Target, a phage gp6-like head-tail connector protein from Sphingomonadaceae: MPEPITLAEAKAHCRVLDDSEDSLFPGWIAAAREVVENFTGHILAPREVTQTFDDFGRVELRAWPIAADAVFVVSYTDPAGVDHVVGDARLISGVRPARLRPAFGAAWPMPLYSPGAVSVTVTAGYATPADVPQSLKQAMLLLIGHYFANRDAVITGTISGELPLGVEALCRPYRMVWIA

Starting nanobody (VHH): QVQLQESGGGLVQAGGSLRLSCAASGHISSIYIMGWFRQAPGKEREFVGAILRLGGFTSYADSVKDRFTISRDNAKNTVYLEMNNLKPEDTAVYYCAAGRPPDGPWYDSDNYDYWGQGTQVTVSS

Predicted structure:
């Protein structure tokens, strides 16, 4: 899956004109994406995300964004232990959190009374790099610049430390805390 | 407009192993589930197991549970059936099936829209 920031974009931001550091940038791009994803709860490179539920009572998806035409699958185990697919569930994705409803005029089927009896997998995230909000791409670039500027002395993996100045501000409008 | 091609069948001694492959081509975006059915001479076609296109969830017939494993390679649009500890009663023509499942159980062959031509598996004692 393509990253929101290309190698060329990252190098241009860091004012790197040659190929001498090309082996380092992919790791920095991925790390920056993960930081922004963790801070905002947005998926910036599209991927399959699976979430399980004990029943159909509240099928609210943690993944975001989810396109109205996103590909998804709903499965459950019935009380006899037989696996089923729900072929006509409706995805409601215009407002976070995305959620599932049964087909018009239908009810959800009865799952086995057991933890994780219902499973939903959805393709989530911005479909292309062009769809990613520019402020989030800028936040990634600031992080990449930080990694580049500190490449000789920085111990990577310190996410609990302060974000570089401006990253939090660029991400804040997109941040939403999921309440279980 | 989906075509399925099985491969990997053959003759094997009891206790042995085989790996079947099923490659899908055509309008594969319409595929939601892929699975394996088998038919022994004089018997009805029976469910072996299936895997969802998304999430990699599997379900198996009780008779093959713990001996057979289904996996997928989405880059190649291929599903595999790894058969271990084969028994003479596993002798059958194995069919790959795929479809857009209706609301219903995975074992129902009517839920599969596309079928391969089958590959023979023979397990000798």
């Amino acid at each position: 899956m393509p990253e929101p920031i290309t190698l060329a974009e990252a190098k241009a931001h860091c004012r790197v004109l040659d190929d001498s550091e090309d082996s380092l940038f992919p790791g920095w791009i991925a790390a920056a994406r993960e930081v922004v994803e963790n801070f905002t709860g947005h998926i910036l490179a599209p991927r399959e995300v699976t979430q399980t539920f004990d029943d159909f009572g509240r099928v609210e998806l943690r993944a975001w964004p989810i396109a109205a035409d996103a590909v998804f699958v709903v499965s459950y185990t019935d009380p006899a232990g037989v696996d089923h697919v729900v072929g006509d569930a409706r995805l409601i994705s215009g407002v976070r959190p995305a959620r599932l409803r049964p087909a018009f005029g239908a009810a959800w089927p009865m799952p086995l009374y057991s933890p994780g009896a219902v499973s939903v997998t959805v393709t989530a995230g911005y479909a292309t790099p062009a769809d990613v909000p520019q402020s989030l791409k800028q936040a990634m670039l600031l992080l990449i610049g930080h990694y580049f500027a500190n490449r000789d002395a920085v111990i990577t993996g310190t996410i609990s430390g302060e974000l570089p100045l401006g990253v939090e501000a660029l991400c804040r409008p997109y941040r939403m805390v999921w309440i279980a | 407009q989906v075509q399925l091609q099985e491969s990997g069948g053959g003759l094997v001694q009891a206790g042995g192993s085989l790996r079947l492959s099923c490659a899908a081509s055509g309008h594969i975006s319409s595929i939601y589930i892929m699975g394996w059915f088998r038919q022994a001479p004089g018997k009805e076609r029976e469910f072996v197991g299936a895997i969802l296109r998304l999430g990699g969830f599997t379900s198996y017939a009780d008779s093959v549970k713990d001996r057979f494993t289904i996996s997928r390679d989405n880059a190649k649009n291929t599903v595999y059936l790894e058969m271990n500890n084969l028994k003479p009663e596993d002798t059958a023509v194995y069919y790959c099936a795929a479809g857009r499942p209706p609301d219903g159980p995975w074992y129902d062959s009517d839920n599969y829209d596309y079928w391969g031509q089958g590959t023979q598996v023979t397990v000798s004692s």

The site centred on target strands V71–S75 and V82–V86, with their flanking loops, and reached E48 and T121. The binder's CDR1 and CDR2 lay against the valine-rich surface around target V73, while CDR3 formed backbone hydrogen bonds with target D83 and V85.

Every structure and binding outcome here was computed, and none was measured. Numbering is sequential along each chain, with no antibody scheme. Edits name binder residues; each trial was made on the running best and compared with it, and edits were carried forward only where stated.

## Trial 1: L52G

Binder L52, in CDR2, rested against target V73. Glycine here was predicted to destabilize the complex. No reliable pose emerged; removing the side chain probably left a hydrophobic patch uncovered and loosened the loop.

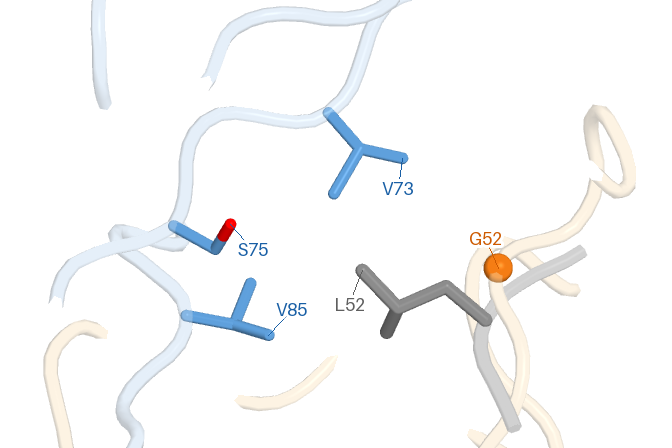
L52G is shown by target V73, S75 and V85, with the old side chain gray, the new orange and target residues blue. Dashes in these pictures mark polar contacts in a single prediction; the text follows the consensus of the predictions, so the two can differ.

## Trial 2: W106I

In CDR3, binder W106 touched target D83, H84 and V85, with a backbone hydrogen bond to D83. W106I strongly outperformed in silico and became the running best.

Isoleucine kept those contacts. Binder F57 moved from target T50 and S119 to S75 and D83, and binder D103 gained a hydrogen bond to the target G87 backbone. A smaller, β-branched residue may suit this strand-like pairing and let the binder settle better.

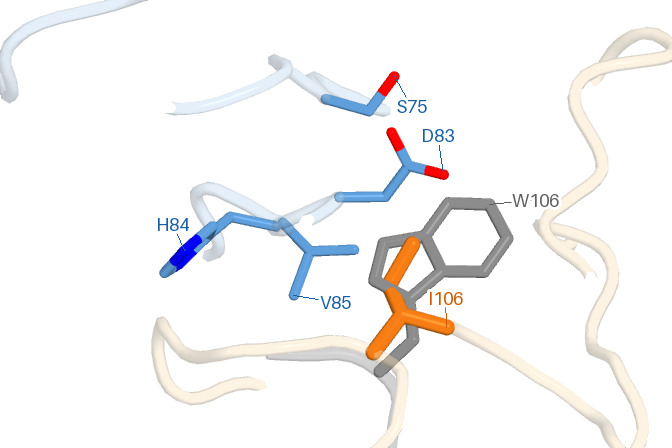
W106I is shown by target D83, H84 and V85.

## Trial 3: L52M/G104E

Binder L52 contacted target V73, and CDR3's G104 paired backbone to backbone with target V85. Together the edits were predicted to diminish binding sharply. The variant had no dependable pose. Glutamate may have strained a backbone shape that needs glycine, but methionine could share the blame.

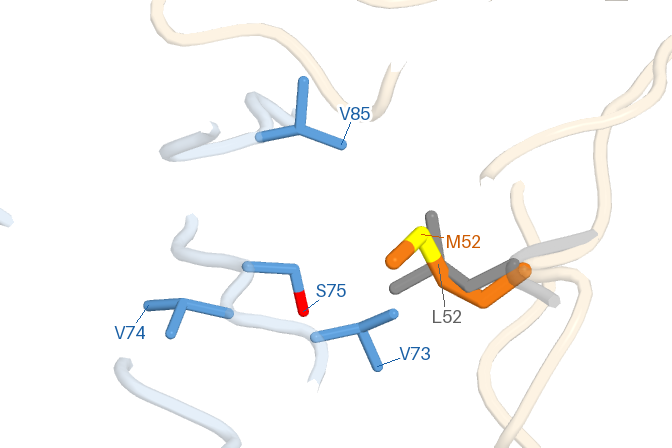
L52M is shown by target V73, S75 and V85, with the variant laid onto the earlier pose.

## Trial 4: P105G

Binder P105, in CDR3, leaned on target H84. The glycine variant underperformed in silico. G105 made no lasting contact, and binder S59 lost its packing against target D83, although binder Y107 gained a hydrogen bond to that residue's backbone. Proline's rigidity probably helped shape the loop.

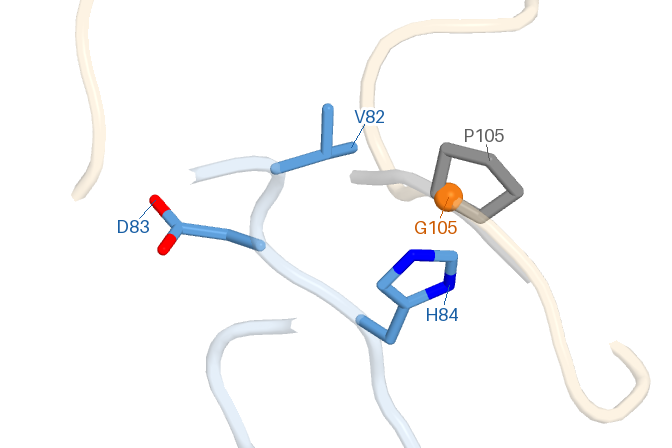
P105G is shown by target V82, D83 and H84.

## Trial 5: P105Y

Tyrosine next replaced the binder proline beside target H84. This was predicted to destabilize the complex. Y105 reached both target V82 and H84, but binder D103 lost its hydrogen bond to target G87. Extra surface apparently could not replace proline's backbone restraint.

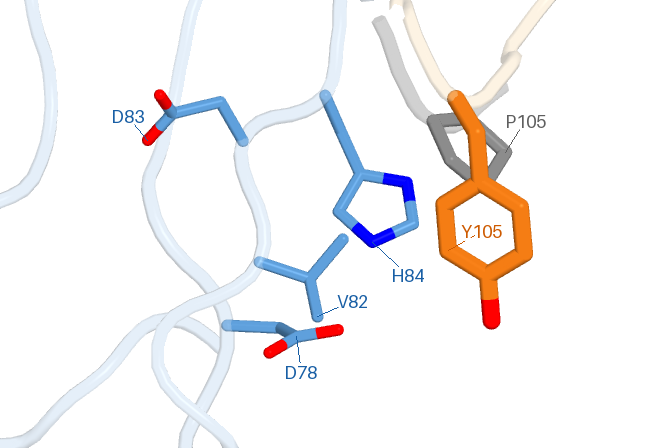
P105Y is shown by target V82, D83 and H84.

## Trial 6: R53I/D103L

CDR2's R53 touched target V71. Binder D103 touched target V86, hydrogen-bonded to the G87 backbone and sat near the like-charged D88. Predicted binding stayed about level.

I53 contacted target V73, and L103 contacted V85. Relief of charge repulsion may have offset the lost hydrogen bond, though the two edits could not be separated.

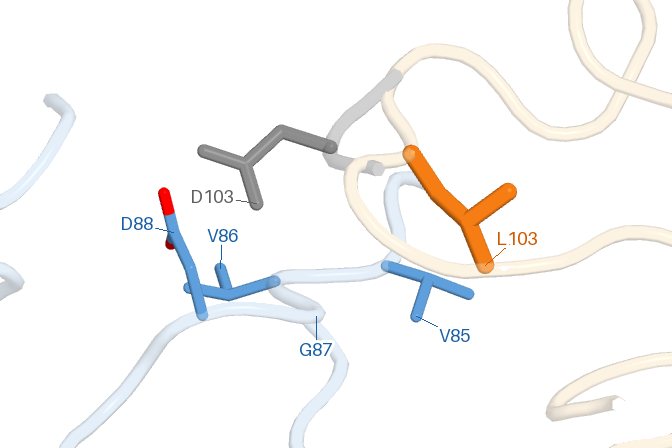
D103L is shown by target V85, V86, G87 and D88.

## Trial 7: L54N

Binder L54, in CDR2, nestled among target E48, V71, F72, V73, T121 and V122. Asparagine underperformed badly in silico, and its placement was uncertain. A polar amide is probably a poor substitute for leucine on this largely nonpolar patch.

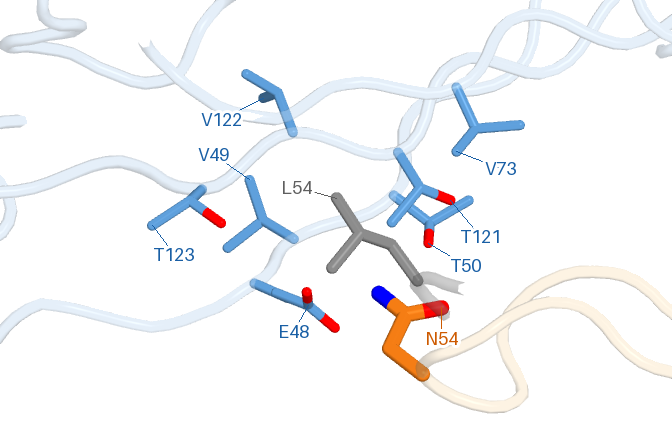
L54N is shown by target E48, V73, T121 and V122.

## Trial 8: D103E/I106L

Binder D103 contacted target V86 and G87 near D88, while binder I106 lay along target D83–V85. The pair was predicted to destabilize the complex severely.

E103 remained near target D88 but lost the other contacts. L106 held on to target D83 and let go of H84 and V85. Persistent repulsion and the loss of β-branching could each have contributed.

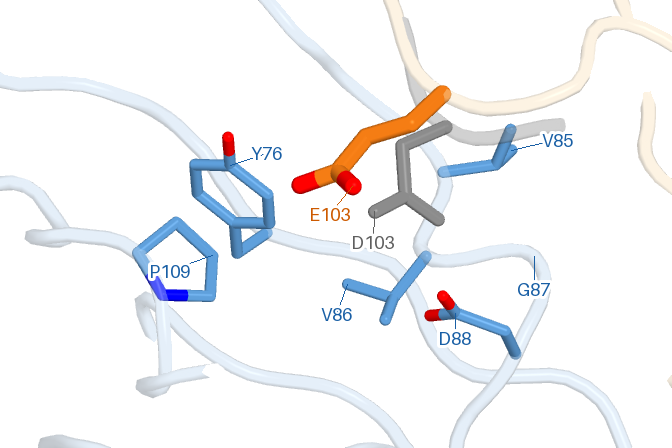
D103E is shown by target V86, G87 and D88.

## Trial 9: D103R

Binder D103, bonded to the target G87 backbone and close to D88, became arginine. The edit was predicted to boost binding and joined the running best.

R103 formed a salt bridge with target D88 and a hydrogen bond to the A107 backbone. Binder P101 and P102 gained backbone bonds to target G87 and D88, respectively. Replacing a repelling group with a hydrogen-bond donor probably let CDR3 pair further along the target.

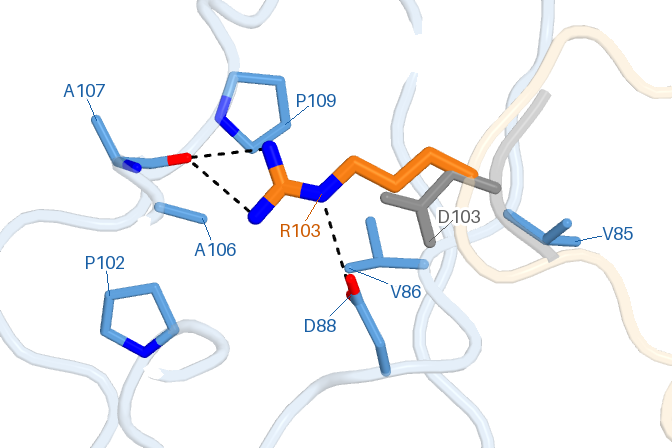
D103R is shown by target V86, D88 and A107.

## Trial 10: I33V

CDR1's I33 only grazed target V85. With valine, the design performed much the same in silico. V33 had no consistent target contact, suggesting that the missing methyl group had contributed little.

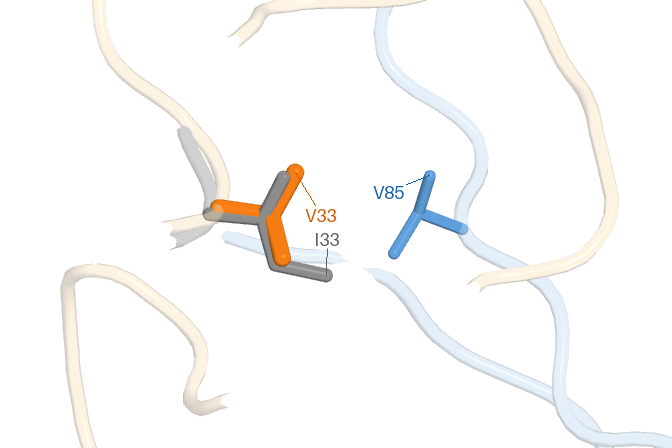
I33V is shown by target V85.

## Trial 11: I33V/P102F

Binder I33 brushed target V85; CDR3's P102 touched target D88 and made backbone bonds with G87 and D88. This combination was predicted to stabilize the complex, and both edits entered the running best.

V33 again made no steady contact. F102 covered target V85 and kept the G87 bond, though not the D88 bond, and binder L52 now reached V85 too. Since I33V alone had been neutral, the gain probably came from phenylalanine extending a hydrophobic cluster.

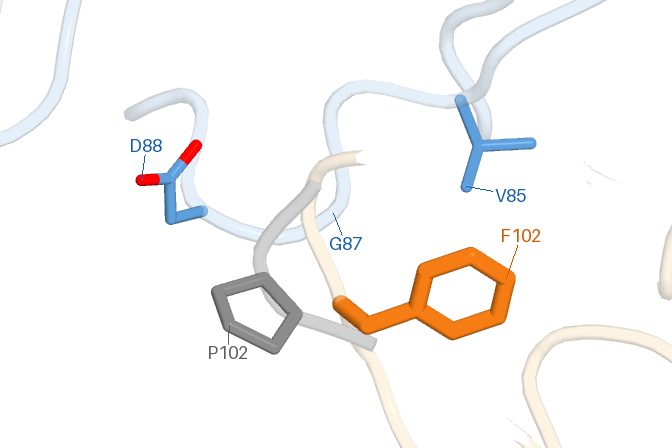
P102F is shown by target V85, G87 and D88.

## Trial 12: G55L

The backbone of binder G55, in CDR2, hydrogen-bonded to target E48. A large drop in binding was predicted for leucine.

L55 lost that bond and took over much of binder L54's patch, including target T121. L54 lost target T121 and V122, and binder R53 lost V71. The added side chain seemed to displace its neighbours, perhaps distorting a turn that needs glycine.

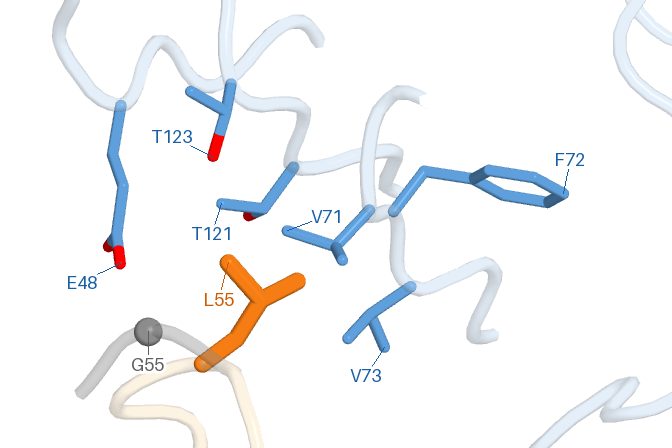
G55L is shown by target E48, V71, V73 and T121, with the old binder laid onto the new pose.

## Trial 13: R103S

Binder R103 formed a salt bridge with target D88 and bonded to the A107 backbone. Serine left the predicted stability of the complex essentially unchanged.

S103 hydrogen-bonded to target D88 and the G87 backbone, and binder Y32 gained a bond to the target V86 backbone. The salt bridge thus looked replaceable, with a neutral donor serving about as well.

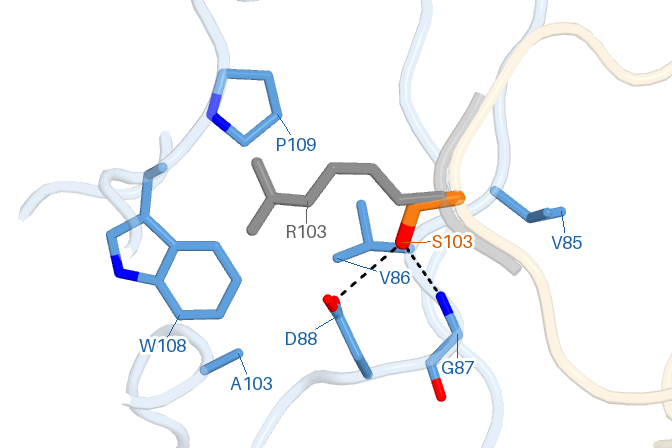
R103S is shown by target V86, G87 and D88.

## Trial 14: Y32W/F102L

CDR1's Y32 touched target V73, V85 and G87 and hydrogen-bonded to the V74 backbone. Binder F102 covered target V85 and bonded to G87. The variant underperformed by a wide margin in silico.

W32 spread over more of the target but lacked the V74 bond. L102 made backbone bonds with target G87 and D88 yet left V85, and binder L52, L54 and F57 each lost packing. Either edit could have disturbed the hydrophobic cluster.

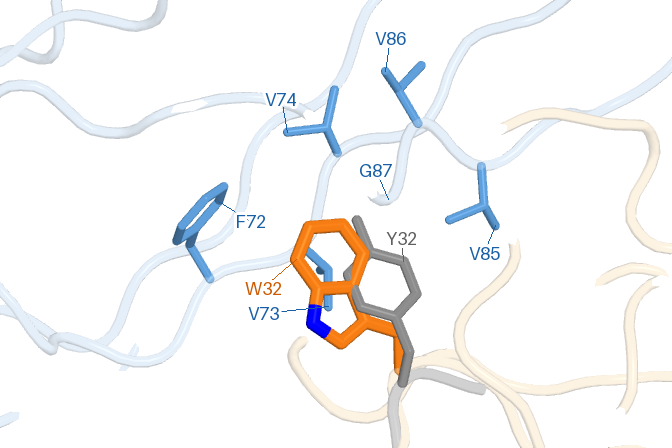
Y32W is shown by target V73, V74, V85 and G87.

## Trial 15: L54F/P101T

Binder L54 filled the patch around target V71–V73 and T121, and CDR3's P101 touched target G87. These edits were predicted to diminish binding.

F54 kept target E48, V71 and T121 but lost F72, V73 and V122, while T101 still touched G87. The flat ring may have fitted less well than leucine, though losing the proline could also have mattered.

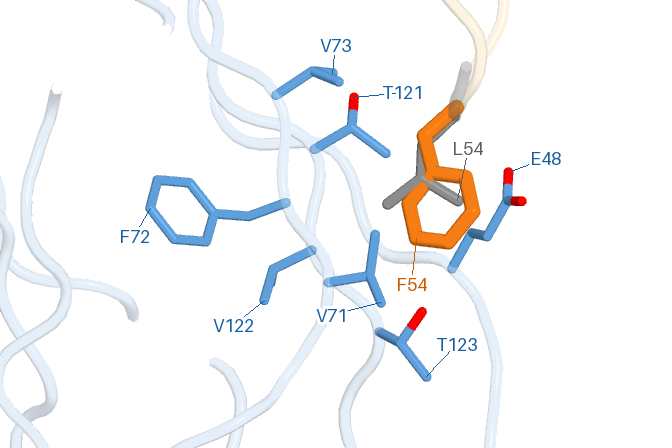
L54F is shown by target V71, F72, V73 and T121.

## Trial 16: L52F/P105L

Binder L52 bridged target V73 and V85, and binder P105 met target H84. Marked destabilization of the complex was predicted.

F52 added target S75, L105 retained H84, and binder L54 lost V73. These modest shifts did not explain so large a drop; crowding at 52 and a less restrained CDR3 were both plausible.

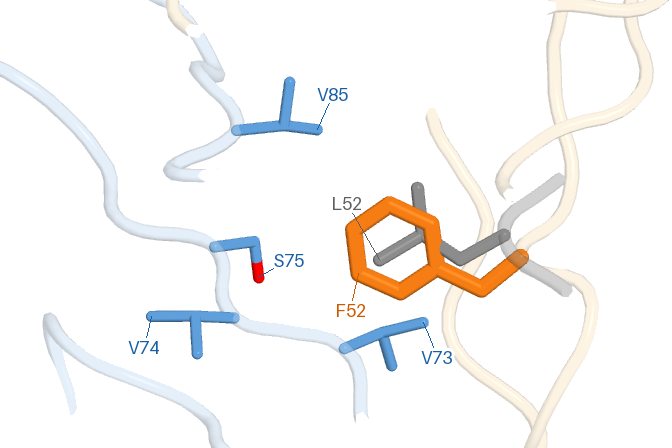
L52F is shown by target V73, S75 and V85.

## Trial 17: L54N

In this running best, binder L54 still contacted target E48, V71–V73, T121 and V122. The asparagine variant underperformed in silico.

N54 kept target E48 and T121 and hydrogen-bonded to the V71 backbone, but the remaining packing vanished, as did binder G55's bond to target E48. One new polar bond apparently did not repay the lost nonpolar contact.

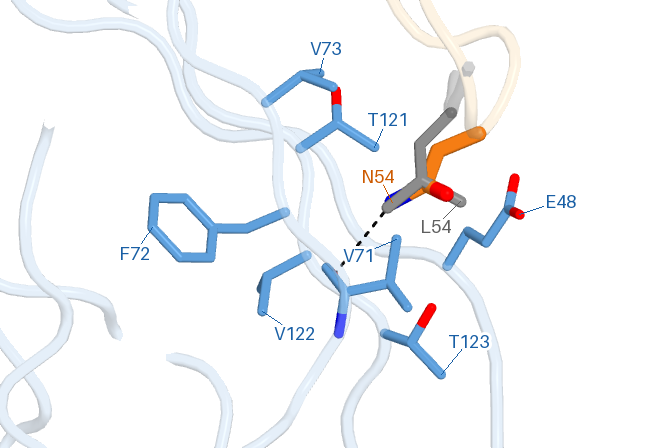
L54N is shown by target E48, V71, V73 and T121.

## Trial 18: I106V

Binder I106 lay along target D83, H84 and V85, with a backbone bond to D83. Valine made little difference to predicted binding. V106 lost target V85 but kept the rest, consistent with β-branching mattering more here than reach.

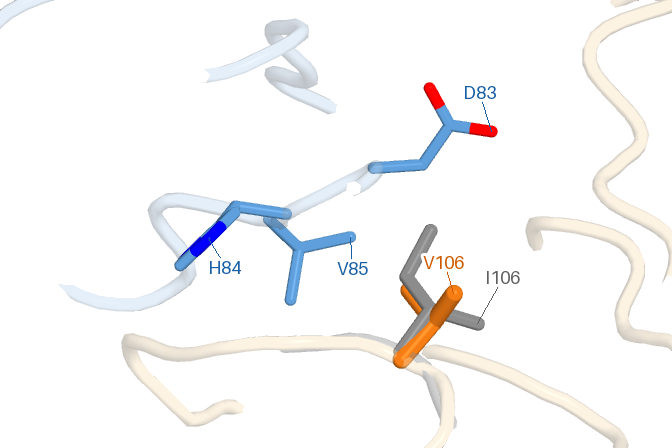
I106V is shown by target D83, H84 and V85.

## What this target wants

The overall best came from trial 11 and carried I33V/P102F/R103/I106, the last two introduced by D103R and W106I. It far outperformed the start in silico, with a confidently predicted interface.

Final design: QVQLQESGGGLVQAGGSLRLSCAASGHISSIYVMGWFRQAPGKEREFVGAILRLGGFTSYADSVKDRFTISRDNAKNTVYLEMNNLKPEDTAVYYCAAGRPFRGPIYDSDNYDYWGQGTQVTVSS

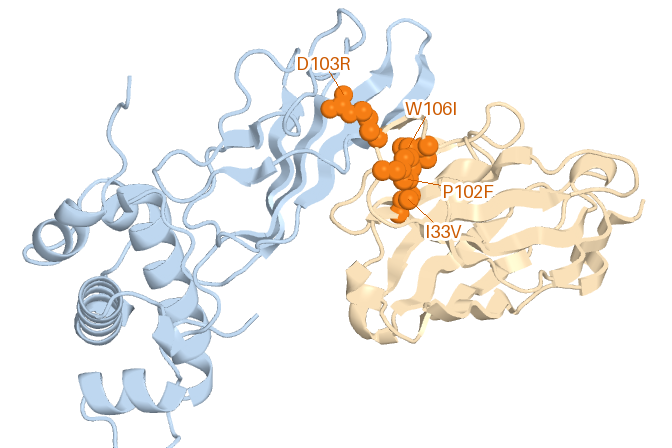
The final complex is shown with the target pale blue, the binder pale orange and side chains that differ from the start as orange spheres.

The predictions favored well-fitted hydrophobic cover over target V71–V73 and V85, supplied by binder L54, L52, Y32 and F102. Leucine was the best residue tried at 52 and 54, and Y32 added a hydrogen bond to the target V74 backbone. The evidence for keeping Y32 came only from a paired edit.

They also favored a CDR3 backbone able to pair along target D83–G87, with proline at binder 105 and a compact β-branched residue, isoleucine or valine, at 106. Beside target D88, binder 103 did best with a hydrogen-bond donor such as arginine or serine. Binder 33 accepted isoleucine or valine.

The predictions argued against an acid at binder 103, tryptophan at 106, asparagine at 54 and a bulky side chain in place of G55. Replacing G104 looked risky too, although it was never tried alone. Touching more of the target was not enough: larger side chains often came with lost hydrogen bonds or displaced neighbours.